Scientist: The target is a DUF952 domain-containing protein from Sordariomycetidae: MTSPRPEFIYKITEDEPPSPIPEVYPPSELDQKDGFVHLSTATQIPKTASLFFTQTKKIYLLKLRVSALDPSKIKWDEVPGTNGGCPHLYGVFGRDQVVSVIGVKRGEGEGWEGVLLRECEGWLV

The starting nanobody, numbered sequentially along its chain, is: QLQLVESGGGLVQAGGSMRLSCAASRNVRGLVVGWHRQAPGKQRELVAKILLSRINYADSVKGRFTISRDNTKNTVYLQMNSLKVEDTAVYYCAAGTFDGDETYWGQGTQVTVSS

Computed backbone of the complex, before any changes:
Amino acid sequence: MTSPRPEFIYKITEDEPPSPIPEVYPPSELDQKDGFVHLSTATQIPKTASLFFTQTKKIYLLKLRVSALDPSKIKWDEVPGTNGGCPHLYGVFGRDQVVSVIGVKRGEGEGWEGVLLRECEGWLV
Amino acid sequence: QLQLVESGGGLVQAGGSMRLSCAASRNVRGLVVGWHRQAPGKQRELVAKILLSRINYADSVKGRFTISRDNTKNTVYLQMNSLKVEDTAVYYCAAGTFDGDETYWGQGTQVTVSS
Repeated sequence: MTSPRPEFIYKITEDEPPSPIPEVYPPSELDQKDGFVHLSTATQIPKTASLFFTQTKKIYLLKLRVSALDPSKIKWDEVPGTNGGCPHLYGVFGRDQVVSVIGVKRGEGEGWEGVLLRECEGWLV
Repeated sequence: QLQLVESGGGLVQAGGSMRLSCAASRNVRGLVVGWHRQAPGKQRELVAKILLSRINYADSVKGRFTISRDNTKNTVYLQMNSLKVEDTAVYYCAAGTFDGDETYWGQGTQVTVSS
């Protein structure tokens, strides 16, 4: 059983995004190596941060409108426990797709899951 | 049902290298697979984990250890370089779903680093 596709998907980064957001957002080293942009749904963000962003006290989320992406370039890779897979964009995004950016900090001893659920309530949709 | 079997442990001198293997009984693509270790008298700690191509390392091993995966062999590897005496531990392979805890564990393989 597949989930309905969400209205928004998110890029999570350690580095502060360029301001203003450029027409083409620069790919990360991971994205360049893999040949696609790694994105996450709202429900995937807290766990993704807790699993893979353990070395930082600050992260940034970029909210992308899915309807502004080329649907032929987005693939949903099967990942059990994600309810519909992880979105991978085989293309570029930038200023025309990004609708909002938030920076999130955590304190000493805090995990990302609790912080994100609290600090991004209503924003992660 | 998923079974995980570690291999490759043993005795190695400080500064040396060793590769651990975690053989899975079926495809683990899409699962979070990680290596954990437990030294005598210490709590078990995460060493490295991988999901698709995303990878994370504990600070104590970053730059020295490399996790990788070969999906054609259903195997996850831990390459350990520049080994230190404090890396001595039983190393466990574990796997779970994205939203769950690691529910599948191997029996462990002993790594002993002598000075």

Colleague: All the structures and outcomes here are computed predictions, with no experimental measurement behind them.

Scientist: Binder Phe98, in CDR3, lies against target Gln44, Lys47, Thr48, Leu51, Val79, Gly81 and Thr82, with a backbone hydrogen bond to Pro80. What does Phe98→Thr do?

Colleague: Predicted affinity is much lower, and the binder cannot be placed reliably. Threonine is probably too small to fill the space between the target's helix and loop.

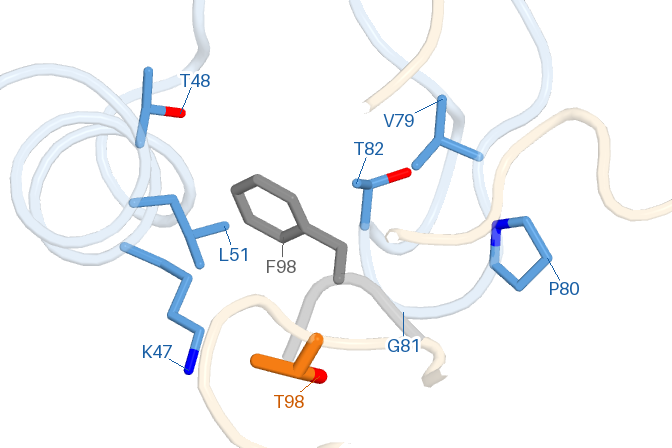
Phe98→Thr overlaid on the template's pose, with the old side chain gray, the new one orange and target residues, including Leu51 and Val79, blue. Here and below, any dashes link polar atoms that lie close in one sampled model; the discussion ignores those that don't recur across predictions.

Scientist: In CDR2, binder Arg54 contacts target Leu30, His38, Thr48 and Phe52. How about Arg54→Asn?

Colleague: That design is predicted to bind far more weakly, and no dependable bound arrangement emerges. Asparagine likely lacks the reach to cover the surface that arginine's long side chain spans.

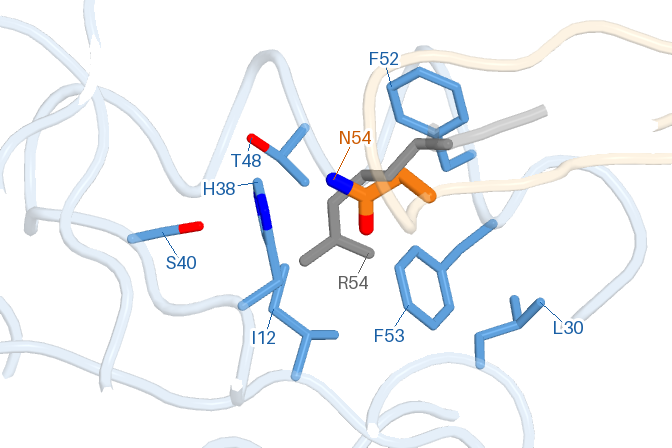
Arg54→Asn beside target Leu30, His38, Thr48 and Phe52.

Scientist: Binder Ser53 hydrogen-bonds to target Asp34. What happens with Ser53→Phe?

Colleague: It underperforms badly in silico. The ring meets target Phe36 and His88, but the hydrogen bond is gone. Losing the hydroxyl, adding bulk, or both could be responsible.

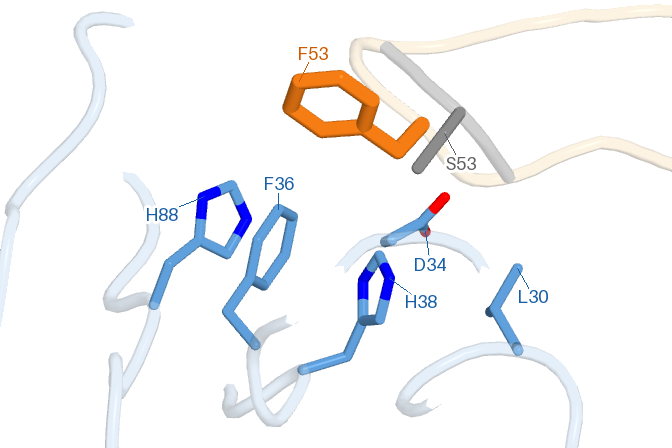
Ser53→Phe with target Asp34, Phe36 and His88.

Scientist: Binder Asp99 rests against target Gly81. And if we take Asp99→Ser?

Colleague: Predicted affinity is essentially unchanged, so the template keeps aspartate. Serine makes the same contact, suggesting that the negative charge contributes little.

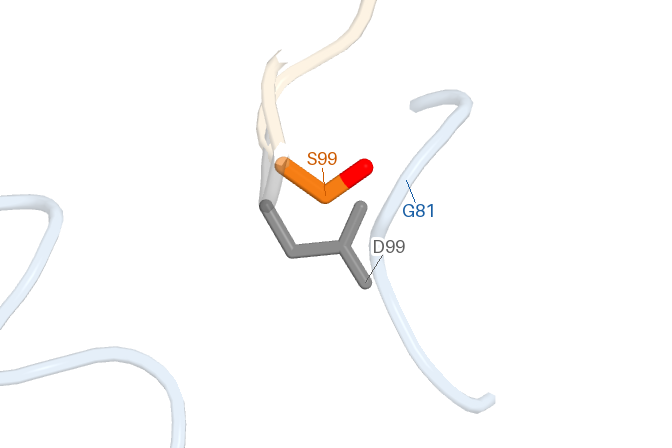
Asp99→Ser next to target Gly81.

Scientist: What about a larger residue at that Gly81 contact, with binder Asp99→Tyr?

Colleague: It performs comparably in silico and is not kept. Tyrosine touches target Lys47, Gly81 and Thr82 and hydrogen-bonds to the backbone of Thr43. Meanwhile, binder Phe98 loses its backbone bond to target Pro80 and its contact with Gly81, so the gains and losses may cancel.

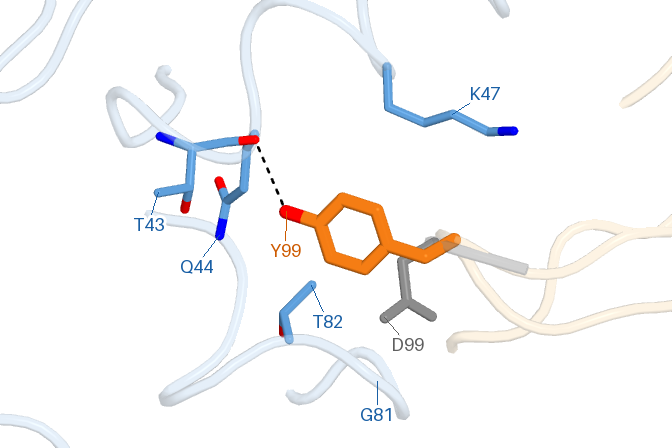
Asp99→Tyr among target Thr43, Lys47, Gly81 and Thr82.

Scientist: Binder Asn56, in CDR2, touches target Phe52 and hydrogen-bonds to Thr54. How does Asn56→Ala fare?

Colleague: It is predicted to bind more tightly and becomes the template. Alanine keeps the contact with target Phe52 while giving up the hydrogen bond. A methyl group may suit that aromatic surface better than an amide, whose bond need not repay the cost of shedding water.

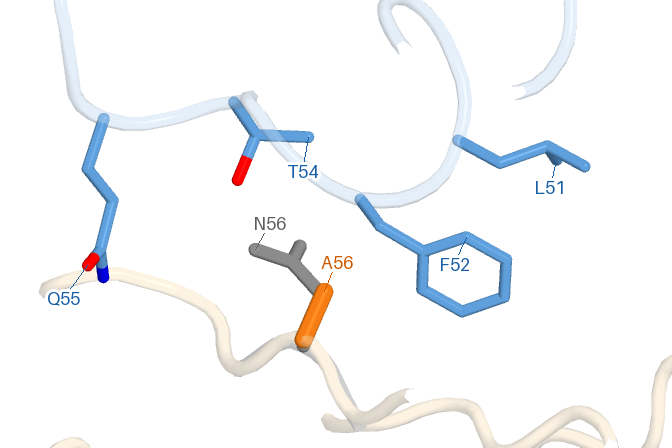
Asn56→Ala near target Phe52 and Thr54.

Scientist: Next door, binder Ile55 only grazes target Phe52. What comes of Ile55→Thr?

Colleague: Predicted affinity is higher, so the template now carries Thr55 along with Ala56. Threonine's contact is just as marginal, which leaves the gain unexplained.

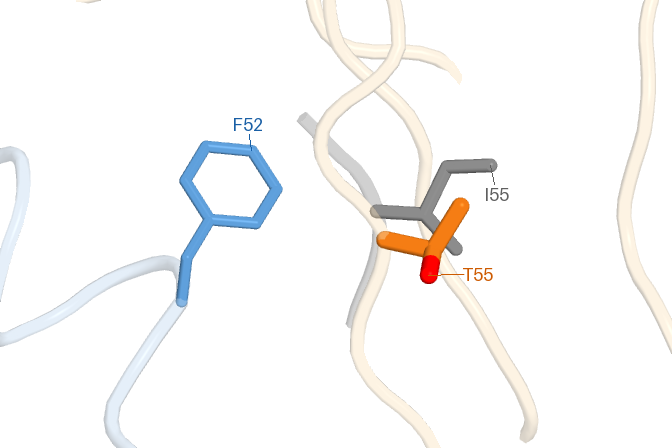
Ile55→Thr with target Phe52.

Scientist: Binder Val28, in CDR1, has no consistent contact with the target. Does Val28→Thr matter?

Colleague: The design is level with the template in silico, and valine stays. Threonine is similar in shape and also finds no lasting partner on the target.

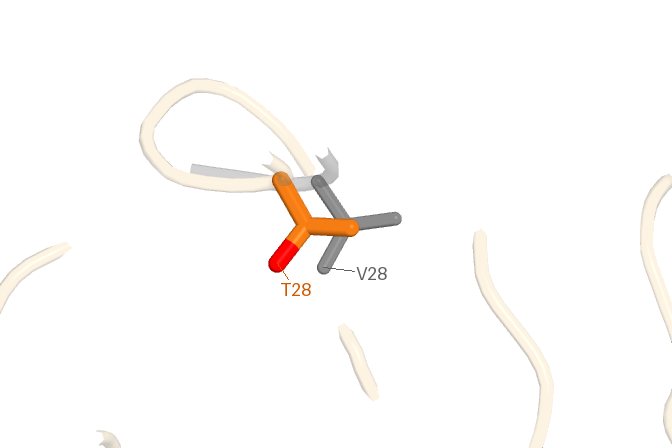
Val28→Thr, with no target residue close enough to draw.

Scientist: Back at binder Ser53, the hydrogen-bond partner of target Asp34, what does Ser53→Arg give?

Colleague: Much lower predicted affinity, even though arginine lies against Asp34 and forms a salt bridge with it. Since phenylalanine is also costly here, the position probably needs a small side chain, and complementary charge does not seem to compensate for bulk.

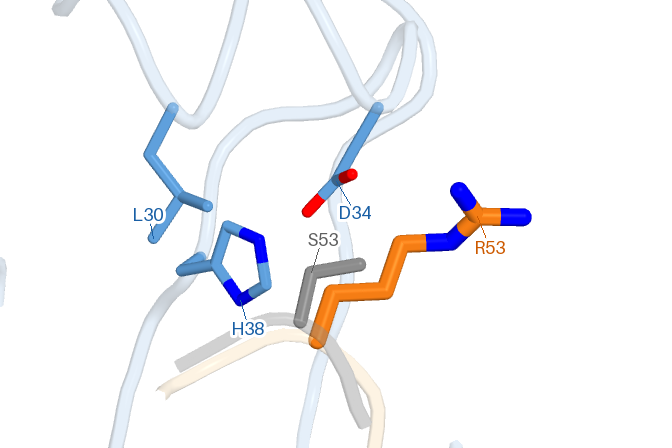
Ser53→Arg beside target Leu30, Asp34 and His38.

Scientist: Binder Ile50, in CDR2, makes only glancing contact with target Phe52. How about Ile50→Phe?

Colleague: It underperforms the template in silico. The ring hardly reaches the target either, so the contacts offer no explanation. Perhaps it fits less well within the nanobody itself.

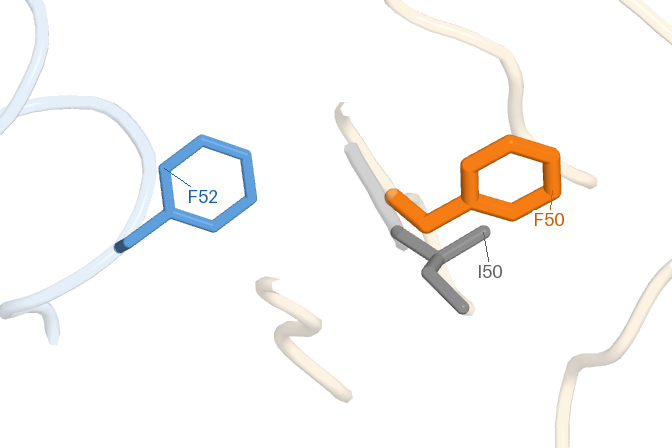
Ile50→Phe near target Phe52.

Scientist: Binder Phe98 sits between the target's Gln44 to Leu51 stretch and its Val79 loop. What about Phe98→Trp?

Colleague: Predicted affinity is about the same, and phenylalanine stays. Tryptophan retains the backbone bond to target Pro80 and most of the packing, though not with Thr48 or Gly81. Elsewhere, binder Lys49, Leu52 and Ser53 gain contacts with target Phe52, His38 and Lys33, respectively, while binder Arg54 loses target Thr48. Another large aromatic ring apparently serves equally well.

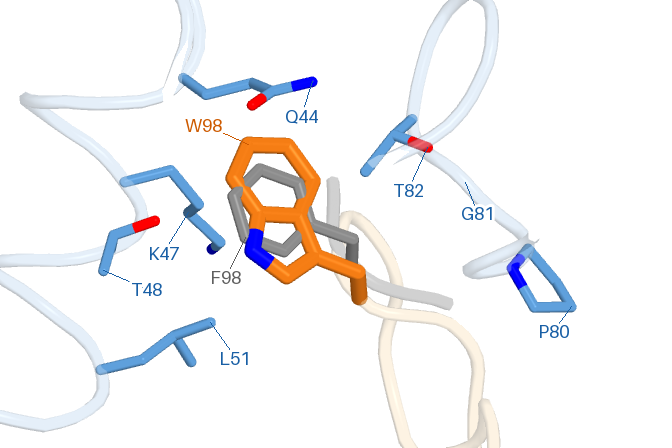
Phe98→Trp among target Gln44, Lys47, Leu51, Pro80 and Thr82.

Scientist: And binder Phe98→Gln, in that same space between helix and loop?

Colleague: The design is predicted to bind far more weakly, and its position on the target is uncertain. Glutamine is longer than threonine yet also fails to replace the ring, which points to a need for a broad hydrophobic surface.

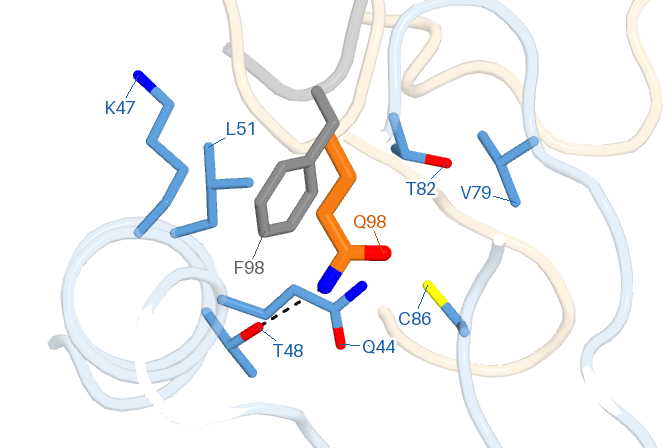
Phe98→Gln with target Lys47, Thr48, Leu51 and Val79.

Scientist: Binder Glu102, in CDR3, makes no persistent target contact. What follows from Glu102→Asp?

Colleague: There is no appreciable change in predicted affinity, so glutamate remains. Aspartate preserves the charge and likewise does not engage the target.

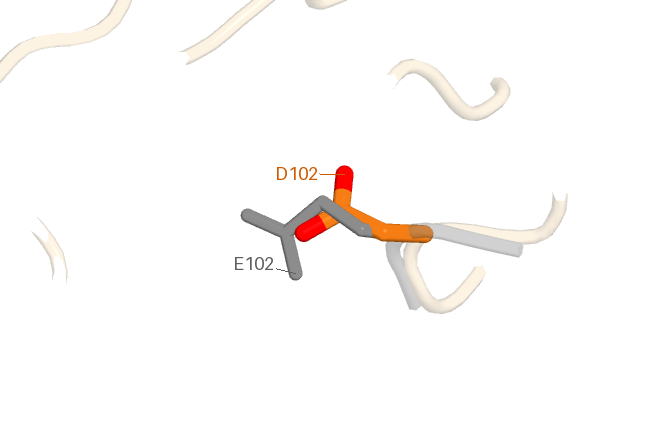
Glu102→Asp, with no target residue near enough to show.

Scientist: In the current template, binder Leu52 in CDR2 touches target Val79. What does Leu52→Phe do?

Colleague: It outperforms the template in silico and is carried forward. The ring keeps target Val79 and adds Phe36, His38 and His88, plausibly filling an aromatic pocket that leucine leaves partly empty. Shifts nearby may also contribute. Binder Ser53 gains contact with target Lys33 and a backbone hydrogen bond to Asp34, and binder Lys49 meets target Phe52, although binder Leu51 loses target Val79.

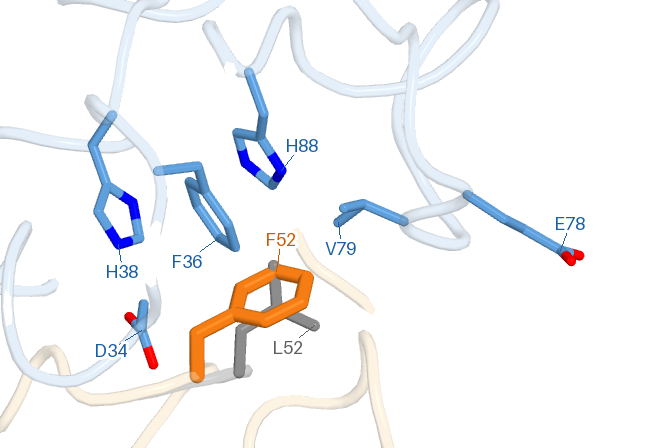
Leu52→Phe among target Phe36, His38, Val79 and His88.

Scientist: Binder Val32, in CDR1, just brushes target Leu51. How does Val32→Leu compare?

Colleague: It is predicted to bind about as tightly and is not adopted. Leucine reaches target Phe52, but binder Lys49 loses its contact with that ring, so one contact may simply replace another.

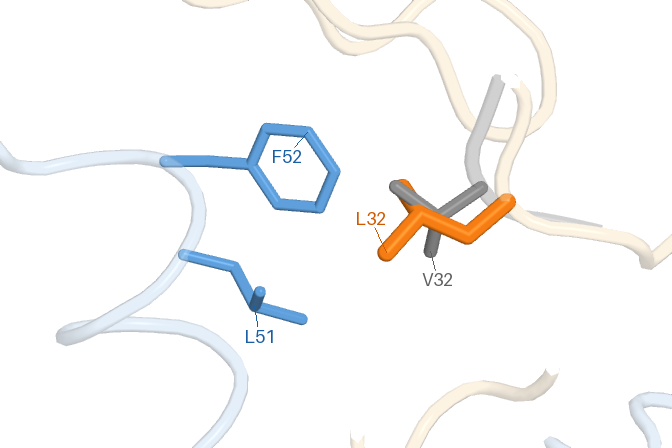
Val32→Leu near target Leu51 and Phe52.

Scientist: Binder Arg54 still spans target Leu30, His38, Thr48 and Phe52. What about Arg54→Pro?

Colleague: Predicted affinity is far lower. Proline holds on to target His38 and Phe52 but misses Leu30 and Thr48. Binder Lys49 and Ser53 also lose their packing against target Phe52 and Lys33, respectively. As with asparagine, short reach is a likely cause, and proline's rigid backbone may distort the loop too.

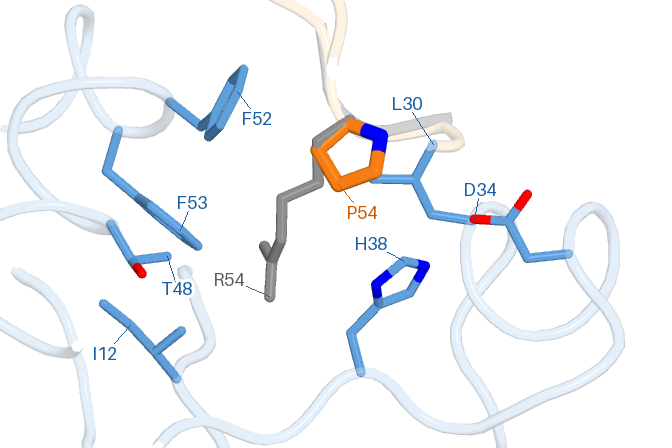
Arg54→Pro beside target Leu30, His38, Thr48 and Phe52.

Scientist: Binder Leu31, in CDR1, leans on target Pro80. What is the effect of Leu31→Tyr?

Colleague: The substitution is roughly neutral in silico, so leucine stays. Tyrosine rests on the same proline without gaining other partners, suggesting that either side chain covers it adequately.

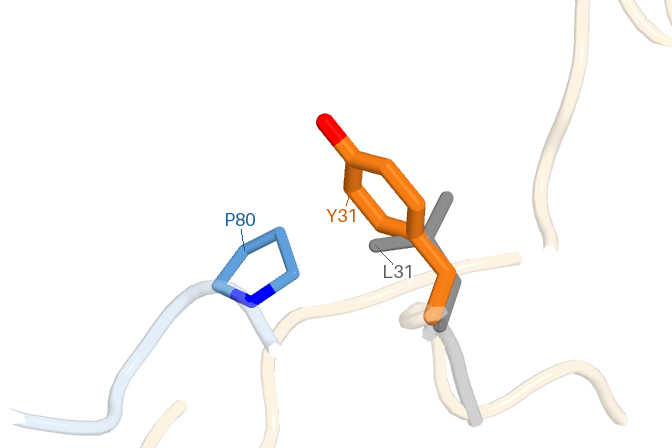
Leu31→Tyr next to target Pro80.

Scientist: Which design comes out best overall?

Colleague: The one combining Asn56→Ala, Ile55→Thr and Leu52→Phe. It is predicted to bind much more tightly than the starting nanobody, and its interface is modelled with confidence. Its sequence is: QLQLVESGGGLVQAGGSMRLSCAASRNVRGLVVGWHRQAPGKQRELVAKILFSRTAYADSVKGRFTISRDNTKNTVYLQMNSLKVEDTAVYYCAAGTFDGDETYWGQGTQVTVSS

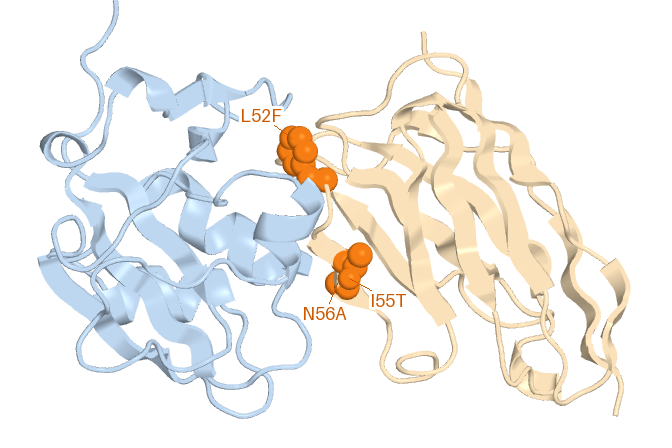
The whole final complex, with the target pale blue, the binder pale orange and the side chains that differ from the start as orange spheres.

Scientist: So what does this target want from a binder?

Colleague: The predictions favor an interface carried by CDR2 and CDR3. At binder position 98 they favor a large aromatic residue, phenylalanine or tryptophan, between the target's helix and its Val79 loop. In CDR2 they favor phenylalanine at 52 against target Phe36, His38 and His88, a small serine at 53 bonding to target Asp34, and a long arginine at 54 reaching target Leu30 and Thr48. Alanine suits binder position 56 beside target Phe52, and threonine is preferred at 55 for unclear reasons.

Around that core, binder Arg29 forms a salt bridge with target Asp77, and binder Tyr57, Asp59 and Lys62 hydrogen-bond to target Gln55, though no substitution tests their importance. Binder positions 28, 31, 32, 99 and 102 tolerate the substitutions tried, without clear benefit. The predictions argue against small or polar replacements at 98, bulk at 53, short side chains at 54 and phenylalanine at 50.